Student: The target is bacterial 2-amino-4-hydroxy-6-hydroxymethyldihydropteridine pyrophosphokinase, and the design is a 64-residue minibinder.

Target: MLTAYLGLGTNLGERQKNLENAARLLFRTSSDEAGRLRPLRSSSVYETAPWGHTAQPDFLNCVLEVETDLPPNQLLEHTQGVEREMGREWGIRFGPRIIDVDILFHGSQTIFETDLQVPHLRLHQRAFALVPLAELAPNLTHPVLGATVEEMAGKADGKDGVRLWGPPIGFPTPDGSGPQA

Starting design: QLSFKLMPYEEFLDKYDEFMRLFSRWRNGSRRIQRELAGEVERRFRELKQQFFSKAEEARRRNQ

Modelled complex:
Amino acid sequence: MLTAYLGLGTNLGERQKNLENAARLLFRTSSDEAGRLRPLRSSSVYETAPWGHTAQPDFLNCVLEVETDLPPNQLLEHTQGVEREMGREWGIRFGPRIIDVDILFHGSQTIFETDLQVPHLRLHQRAFALVPLAELAPNLTHPVLGATVEEMAGKADGKDGVRLWGPPIGFPTPDGSGPQA
Amino acid sequence: QLSFKLMPYEEFLDKYDEFMRLFSRWRNGSRRIQRELAGEVERRFRELKQQFFSKAEEARRRNQ
Repeated sequence: MLTAYLGLGTNLGERQKNLENAARLLFRTSSDEAGRLRPLRSSSVYETAPWGHTAQPDFLNCVLEVETDLPPNQLLEHTQGVEREMGREWGIRFGPRIIDVDILFHGSQTIFETDLQVPHLRLHQRAFALVPLAELAPNLTHPVLGATVEEMAGKADGKDGVRLWGPPIGFPTPDGSGPQA
Repeated sequence: QLSFKLMPYEEFLDKYDEFMRLFSRWRNGSRRIQRELAGEVERRFRELKQQFFSKAEEARRRNQ
């Protein structure tokens, strides 16, 4: 088991419920991945105003700290499965999505494949991910850039537009596992 | 400082973006287009991957 960090984002519909539903699906006990992906902590929920002149609604973002023994490609299949289930119909590729679930870190590993890069190649530019991640793991080091999450968050454009919105999302604690205090 | 001696990370990102446009043409193309582009797609991805892991190795050495 190792520690991984997942970014959640949504800007459509019932945004808080979307985050909560994504977490419920990620950690449901009825999946084949039951017990292989376990919640440890959630960041606070942050709201991000659209950059520049876009008319898109504001995003809610949070970061989940999880424990997993899933390899990166299997974790990706699982997170994509949650995105598809919540989207139900993937008919509009360029339209708004209900939920994004991103793998921000998978332990200290570097992954570079055509369908997966971990950490995301532009993580250092994404204040909406870095600010909530810095709440959980400010000293975590980017394995390619050598910078800490705190350093990247401090330099990211748009960090001042990432506002605290609400408390960490809740998720049910499996039997024998307590919520992380 | 050390980023000056290696391709800057932003330049790597630009080359990755160029690759993704080529990869999209390959992935979405006809069988003929896929055959025509396969060698270039493979070669460019291998070069990007090598550069990515070289930067990761440098970062690990600096953190010793």

How do they sit together?

Tutor: All the structures and binding effects we discuss are computed, not measured. Two binder helices lie against a target strand and nearby loops. On the first helix, Tyr9, Phe12, Leu13 and Tyr16 gather around the target's Leu121, while Asp17 pairs with its Arg122. On the second, Phe45, Leu48, Lys49, Phe52 and Phe53 meet the target's Phe112, and Ala56 and Ala59 rest against its Val144.

Student: With that as the current lead, what does mutating the binder's Phe45 to Tyr do?

Tutor: Predicted affinity falls. Phe45 lies against the target's Phe112, Glu113 and Thr114. Tyrosine adds a hydrogen bond to the backbone of Phe112 but gives up Glu113, and the binder's Phe23 loses touch with Thr114. Accommodating the hydroxyl may cost more in packing than the bond returns.

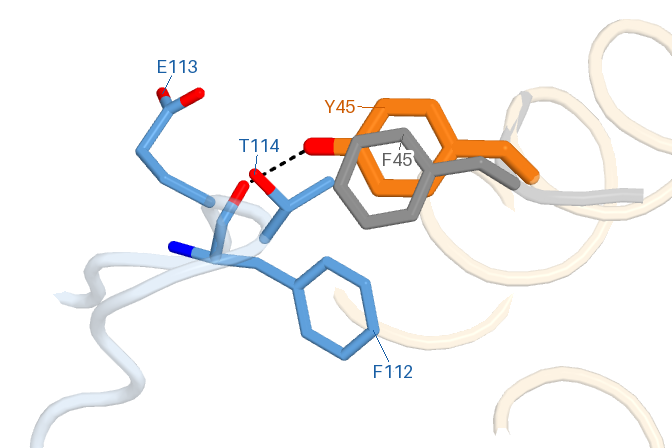
Binder Phe45 to Tyr, with the old side chain in gray, the new one in orange, and target Phe112, Glu113 and Thr114 in blue. The close-ups each come from a single predicted structure, whose polar contacts are dashed; the description keeps to bonds found in a majority of the models.

Student: What about Phe12 to Tyr, on the first helix?

Tutor: The modelled interaction gets weaker. Phenylalanine touches both Phe112 and Leu121 of the target, whereas tyrosine keeps only Leu121. The binder's Ala59 also leaves target Val144. A polar hydroxyl probably fits poorly between those two hydrophobic side chains.

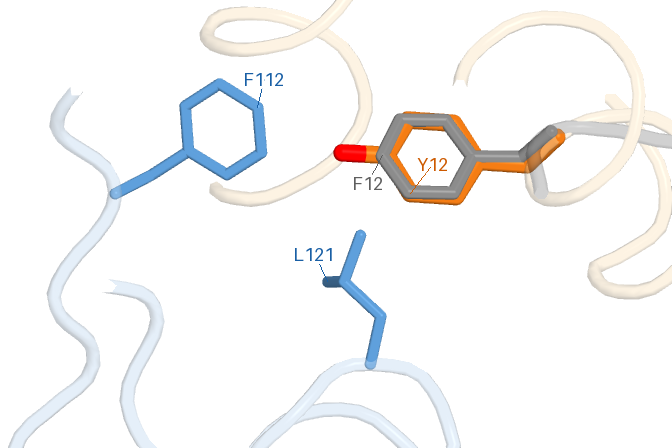
Binder Phe12 to Tyr, beside target Phe112 and Leu121.

Student: How does Phe45 to Trp fare?

Tutor: It lowers predicted affinity. Tryptophan meets the same target residues as phenylalanine, namely Phe112, Glu113 and Thr114, so the contacts do not explain the loss. The larger ring may simply fit less comfortably.

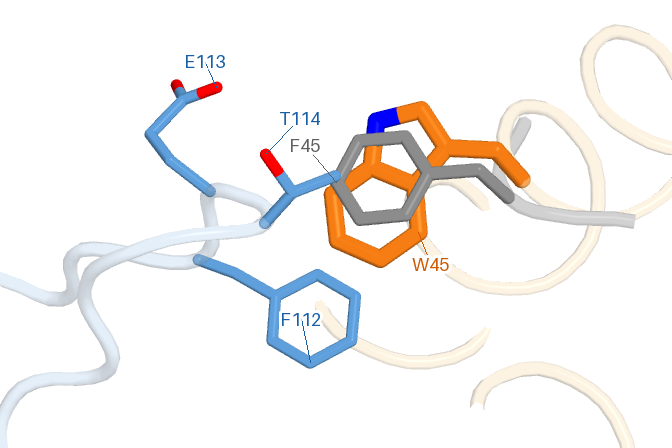
Binder Phe45 to Trp, with target Phe112, Glu113 and Thr114.

Student: And Leu13 to Glu?

Tutor: This round gives a weaker modelled interaction. Leu13 nestles against the target's Leu121 and Arg122. Glutamate keeps Arg122, forms a salt bridge with it and hydrogen-bonds to target His124, but its Leu121 contact disappears, as does the one between binder Ala59 and target Val144. Burying a charge means stripping water from it, and the new polar bonds apparently do not repay that and the lost hydrophobic packing.

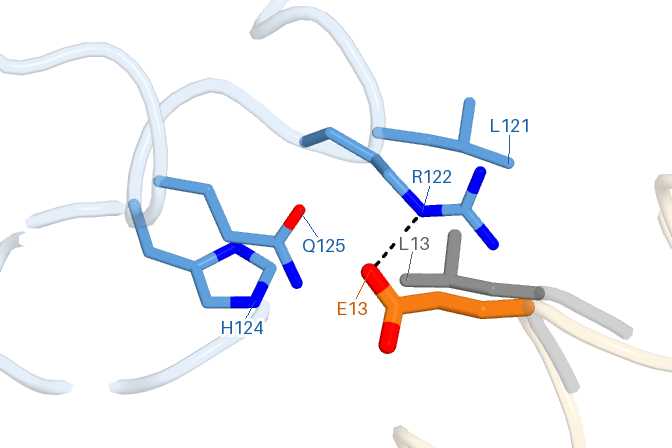
Binder Leu13 to Glu, near target Leu121, Arg122 and His124.

Student: What happens with Tyr9 to Pro?

Tutor: Predicted affinity falls sharply. Tyr9 hydrogen-bonds to the backbone of target Leu121 and lies against that residue, His124, Val144 and Leu145. Proline holds no lasting contact with the target. Losing such a well-connected ring is the likely cause, and proline, which lacks a backbone amide hydrogen, may also disturb the first helix.

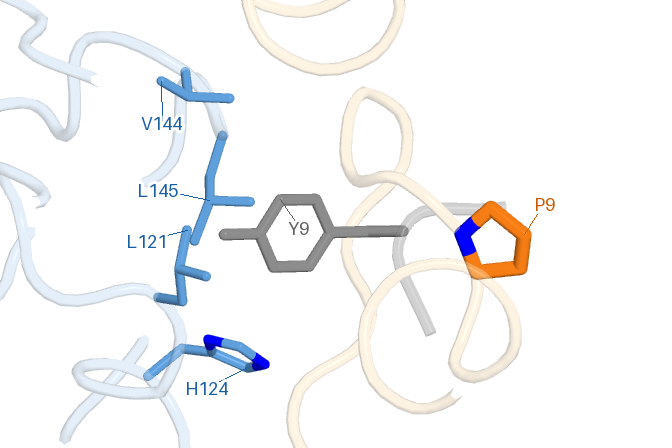
Binder Tyr9 to Pro, with target Leu121, His124, Val144 and Leu145.

Student: How about Phe12 to Asn?

Tutor: The modelled interaction gets much weaker. Phenylalanine spans the target's Phe112 and Leu121, but with asparagine the binder cannot be placed reliably, so there are no new contacts to interpret. Together with the tyrosine result, this suggests a need for a fully nonpolar side chain here.

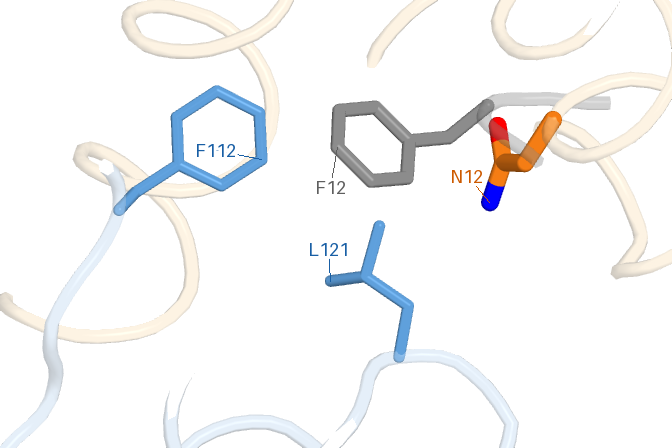
Binder Phe12 to Asn, overlaid on the earlier design's pose, with target Phe112 and Leu121.

Student: What does Leu13 to Trp do?

Tutor: It brings a large fall in predicted affinity. Where leucine fits against the target's Leu121 and Arg122, tryptophan leaves the binder's position uncertain. Its bulk is a plausible problem. Since glutamate also loses, the site seems to prefer a hydrophobic residue of moderate size.

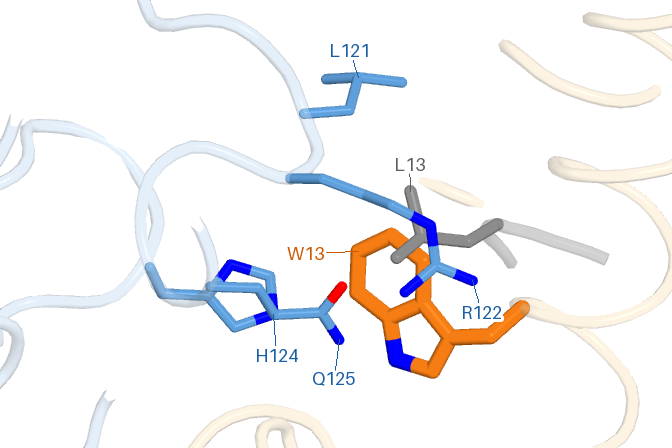
Binder Leu13 to Trp, beside target Leu121, Arg122 and His124.

Student: And Asp17 to Trp, a turn further along that helix?

Tutor: The modelled interaction is far weaker. Asp17 forms a salt bridge with the target's Arg122, which a neutral indole ring cannot reproduce, and no dependable arrangement of the complex emerges. Lost charge, added bulk or both could be responsible.

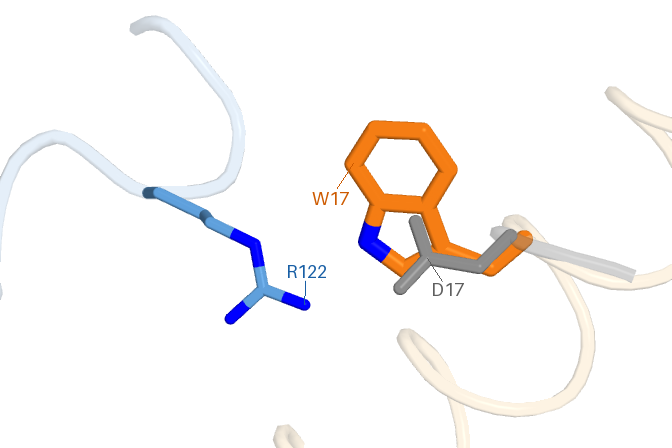
Binder Asp17 to Trp, next to target Arg122.

Student: What about Asp17 to Lys?

Tutor: Predicted affinity falls steeply here too. A positive side chain replaces the negative partner of target Arg122, and the binder has no clear placement. Repulsion may contribute, but what both mutations share is the removal of the salt bridge, which points to that pairing as important.

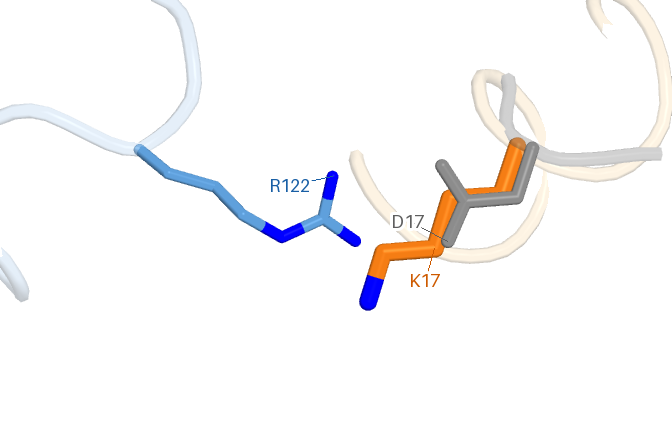
Binder Asp17 to Lys, superimposed on the earlier design's pose, with target Arg122.

Student: How does Tyr16 to Phe turn out?

Tutor: Predicted affinity rises, and this variant becomes the current lead. Tyr16 touches the target's Phe112 and Leu121 and hydrogen-bonds to its Gln117. Phenylalanine keeps both hydrophobic contacts and rests against Gln117 without the bond. Nearby on the first helix, the binder's Phe19 now reaches target Thr114. Dropping the hydroxyl may let this stretch of helix settle more snugly.

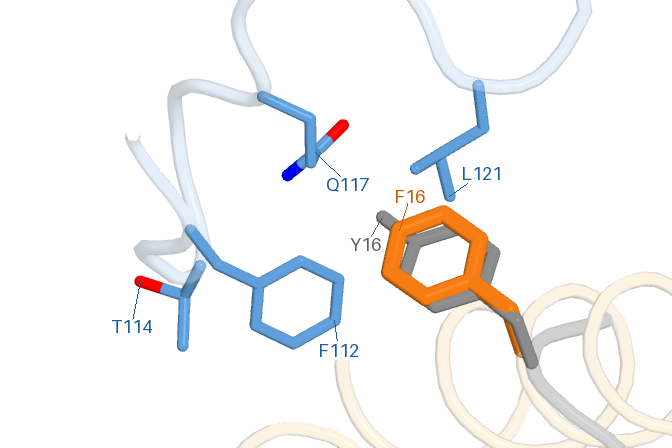
Binder Tyr16 to Phe, among target Phe112, Thr114, Gln117 and Leu121.

Student: With Phe16 carried forward, what does Phe52 to Ser do?

Tutor: It makes the modelled interaction much weaker. From the second helix, Phe52 reaches the target's Thr110, Phe112, Leu121 and Val144. With serine, the prediction settles on no trustworthy complex. A small polar group is probably a poor match for this largely hydrophobic patch.

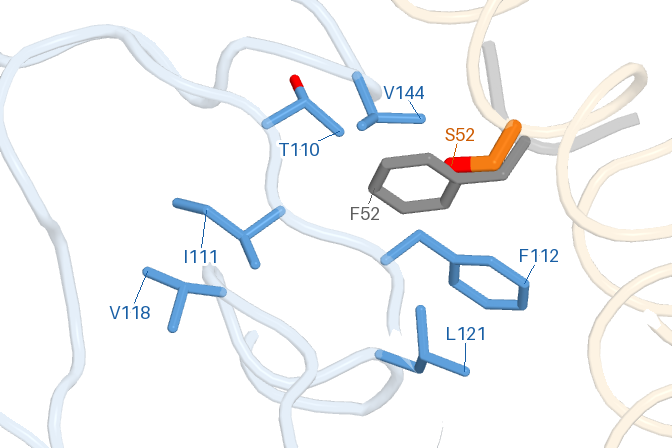
Binder Phe52 to Ser, with target residues including Thr110, Phe112, Leu121 and Val144.

Student: And Glu36 to Ala?

Tutor: Predicted affinity is essentially unchanged. This position is on the second helix, and neither side chain makes a persistent contact with the target, which probably explains the indifference. The current lead keeps Glu36.

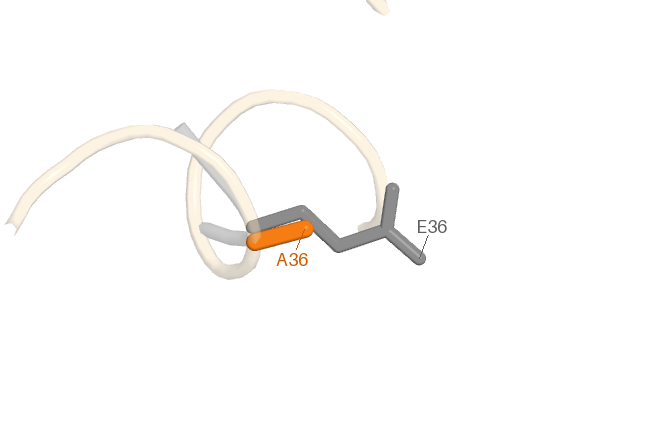
Binder Glu36 to Ala, with no target residue close enough to be drawn.

Student: What does Phe12 to Asn do now that Phe16 is present?

Tutor: Predicted affinity again falls a long way. The ring that meets target Phe112 and Leu121 is gone, and the binder's placement becomes unreliable. Phe16 touches those same target residues, yet apparently cannot stand in for Phe12.

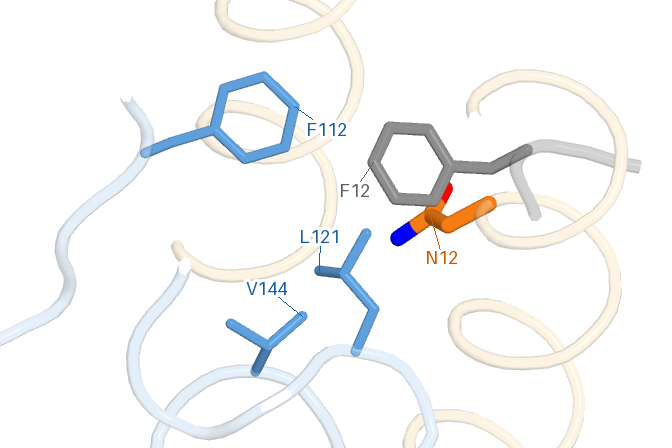
Binder Phe12 to Asn, laid over the earlier design's pose, with target Phe112, Leu121 and Val144.

Student: How about Asp14 to Glu?

Tutor: The modelled interaction stays about as strong, and the mutation is not kept. It lengthens a side chain on the first helix while preserving its charge, and neither version engages the target steadily. Unlike Asp17, this acid has no regular partner across the interface.

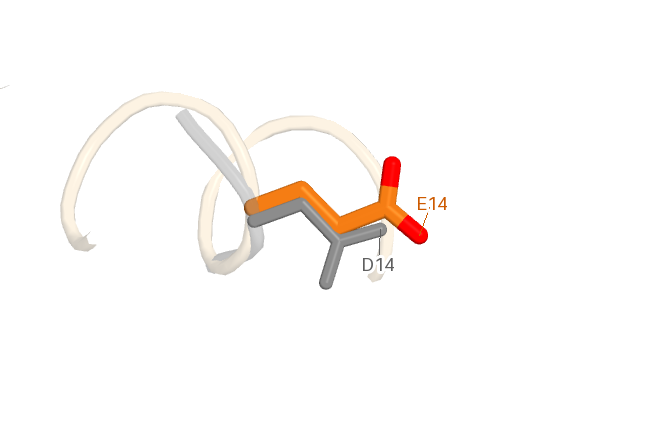
Binder Asp14 to Glu, with no target residue near enough to appear.

Student: What comes of Phe45 to Asn?

Tutor: A much weaker modelled interaction. Phenylalanine covers the target's Phe112, Glu113 and Thr114, while asparagine only grazes Phe112 and Thr114. The binder's Phe19 loses its hold on Thr114 as well. A short amide seems to offer too little surface for this stretch of the target.

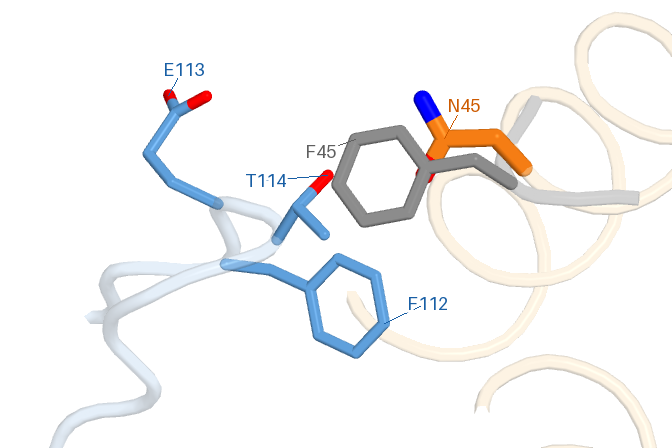
Binder Phe45 to Asn, beside target Phe112, Glu113 and Thr114.

Student: And Phe52 to Val?

Tutor: The modelled interaction gets stronger, so Val52 joins Phe16 in the current lead. Of the target residues that phenylalanine touches, valine keeps Phe112 and gives up Thr110, Leu121 and Val144. The binder's Phe53 also comes away from Phe112, so the contacts alone do not account for the gain. Perhaps a compact hydrophobic residue lets the helices seat better while retaining the nonpolar character that serine lacks.

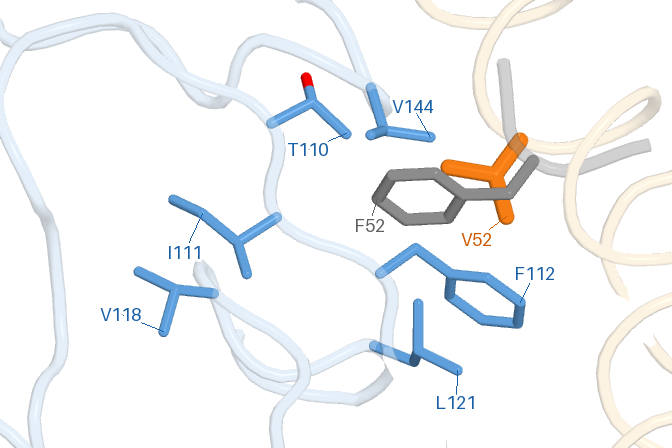
Binder Phe52 to Val, with target residues including Thr110, Phe112, Leu121 and Val144.

Student: On that background, what does Phe16 to Leu do?

Tutor: Predicted affinity falls heavily, and Phe16 stays. Its ring lies against the target's Phe112, Gln117 and Leu121, whereas the leucine variant cannot be positioned with confidence. Both tyrosine and phenylalanine support a defined interface, so the reach and flat shape of an aromatic ring seem to matter beyond hydrophobicity.

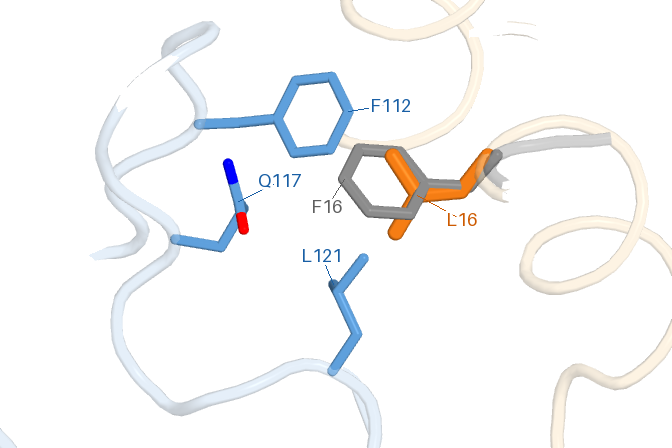
Binder Phe16 to Leu, overlaid on the earlier design's pose, with target Phe112, Gln117 and Leu121.

Student: What about Phe45 to His?

Tutor: This round weakens the modelled interaction. Like tyrosine, histidine hydrogen-bonds to the backbone of target Phe112 and touches Phe112 and Thr114, but loses phenylalanine's contact with Glu113. Across the mutations here, other rings cost less than asparagine does, which suggests that a ring matters and a plain phenyl ring fits best.

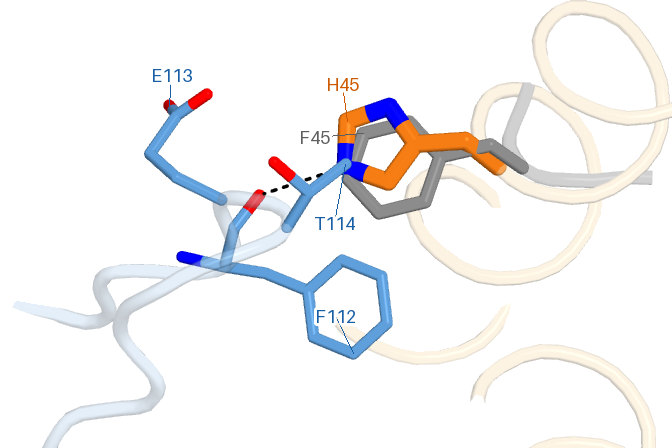
Binder Phe45 to His, near target Phe112, Glu113 and Thr114.

Student: Where does that leave the design?

Tutor: The best design overall carries Tyr16 to Phe and Phe52 to Val. Its predicted affinity is far above that of the start, and its interface is modelled with confidence.

Final design: QLSFKLMPYEEFLDKFDEFMRLFSRWRNGSRRIQRELAGEVERRFRELKQQVFSKAEEARRRNQ

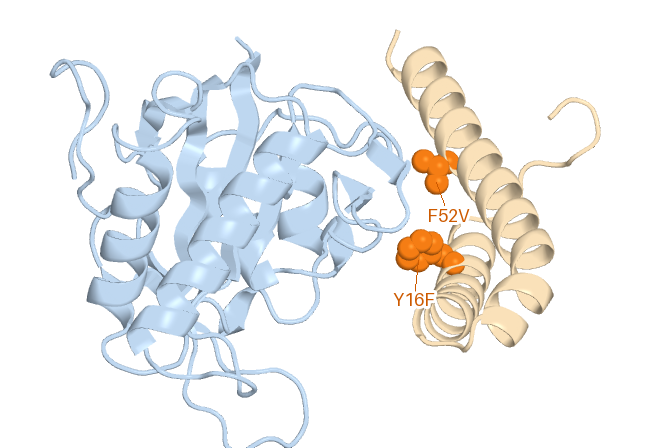
The whole final complex, with the target in pale blue, the binder in pale orange and the side chains that differ from the start as orange spheres.

Student: So what does this target want from a binder?

Tutor: The predictions favor hydrophobic cover over the target's Phe112 and Leu121, with particular polar contacts alongside. On the binder's first helix, that means phenylalanine at 12 and 16 and a medium-sized nonpolar residue, leucine, at 13. Flanking them, Tyr9 bonds to the backbone of target Leu121 and rests against His124 and Leu145, while Asp17 supplies a negative charge for target Arg122.

On the second helix, they favor phenylalanine at 45, lying along target Phe112 to Thr114, and a compact hydrophobic residue, valine, at 52. Binder positions 14 and 36 lie outside the interface and tolerate the mutations tried.

The predictions argue against small polar residues at 12, 45 and 52, proline at 9, tryptophan at 13 or 45, leucine at 16, and losing the acid at 17. They also discourage trading nonpolar packing for an extra polar bond: at 13, 16 and 45, the side chain that forms such a bond has lower predicted affinity than the well-fitting hydrophobic one.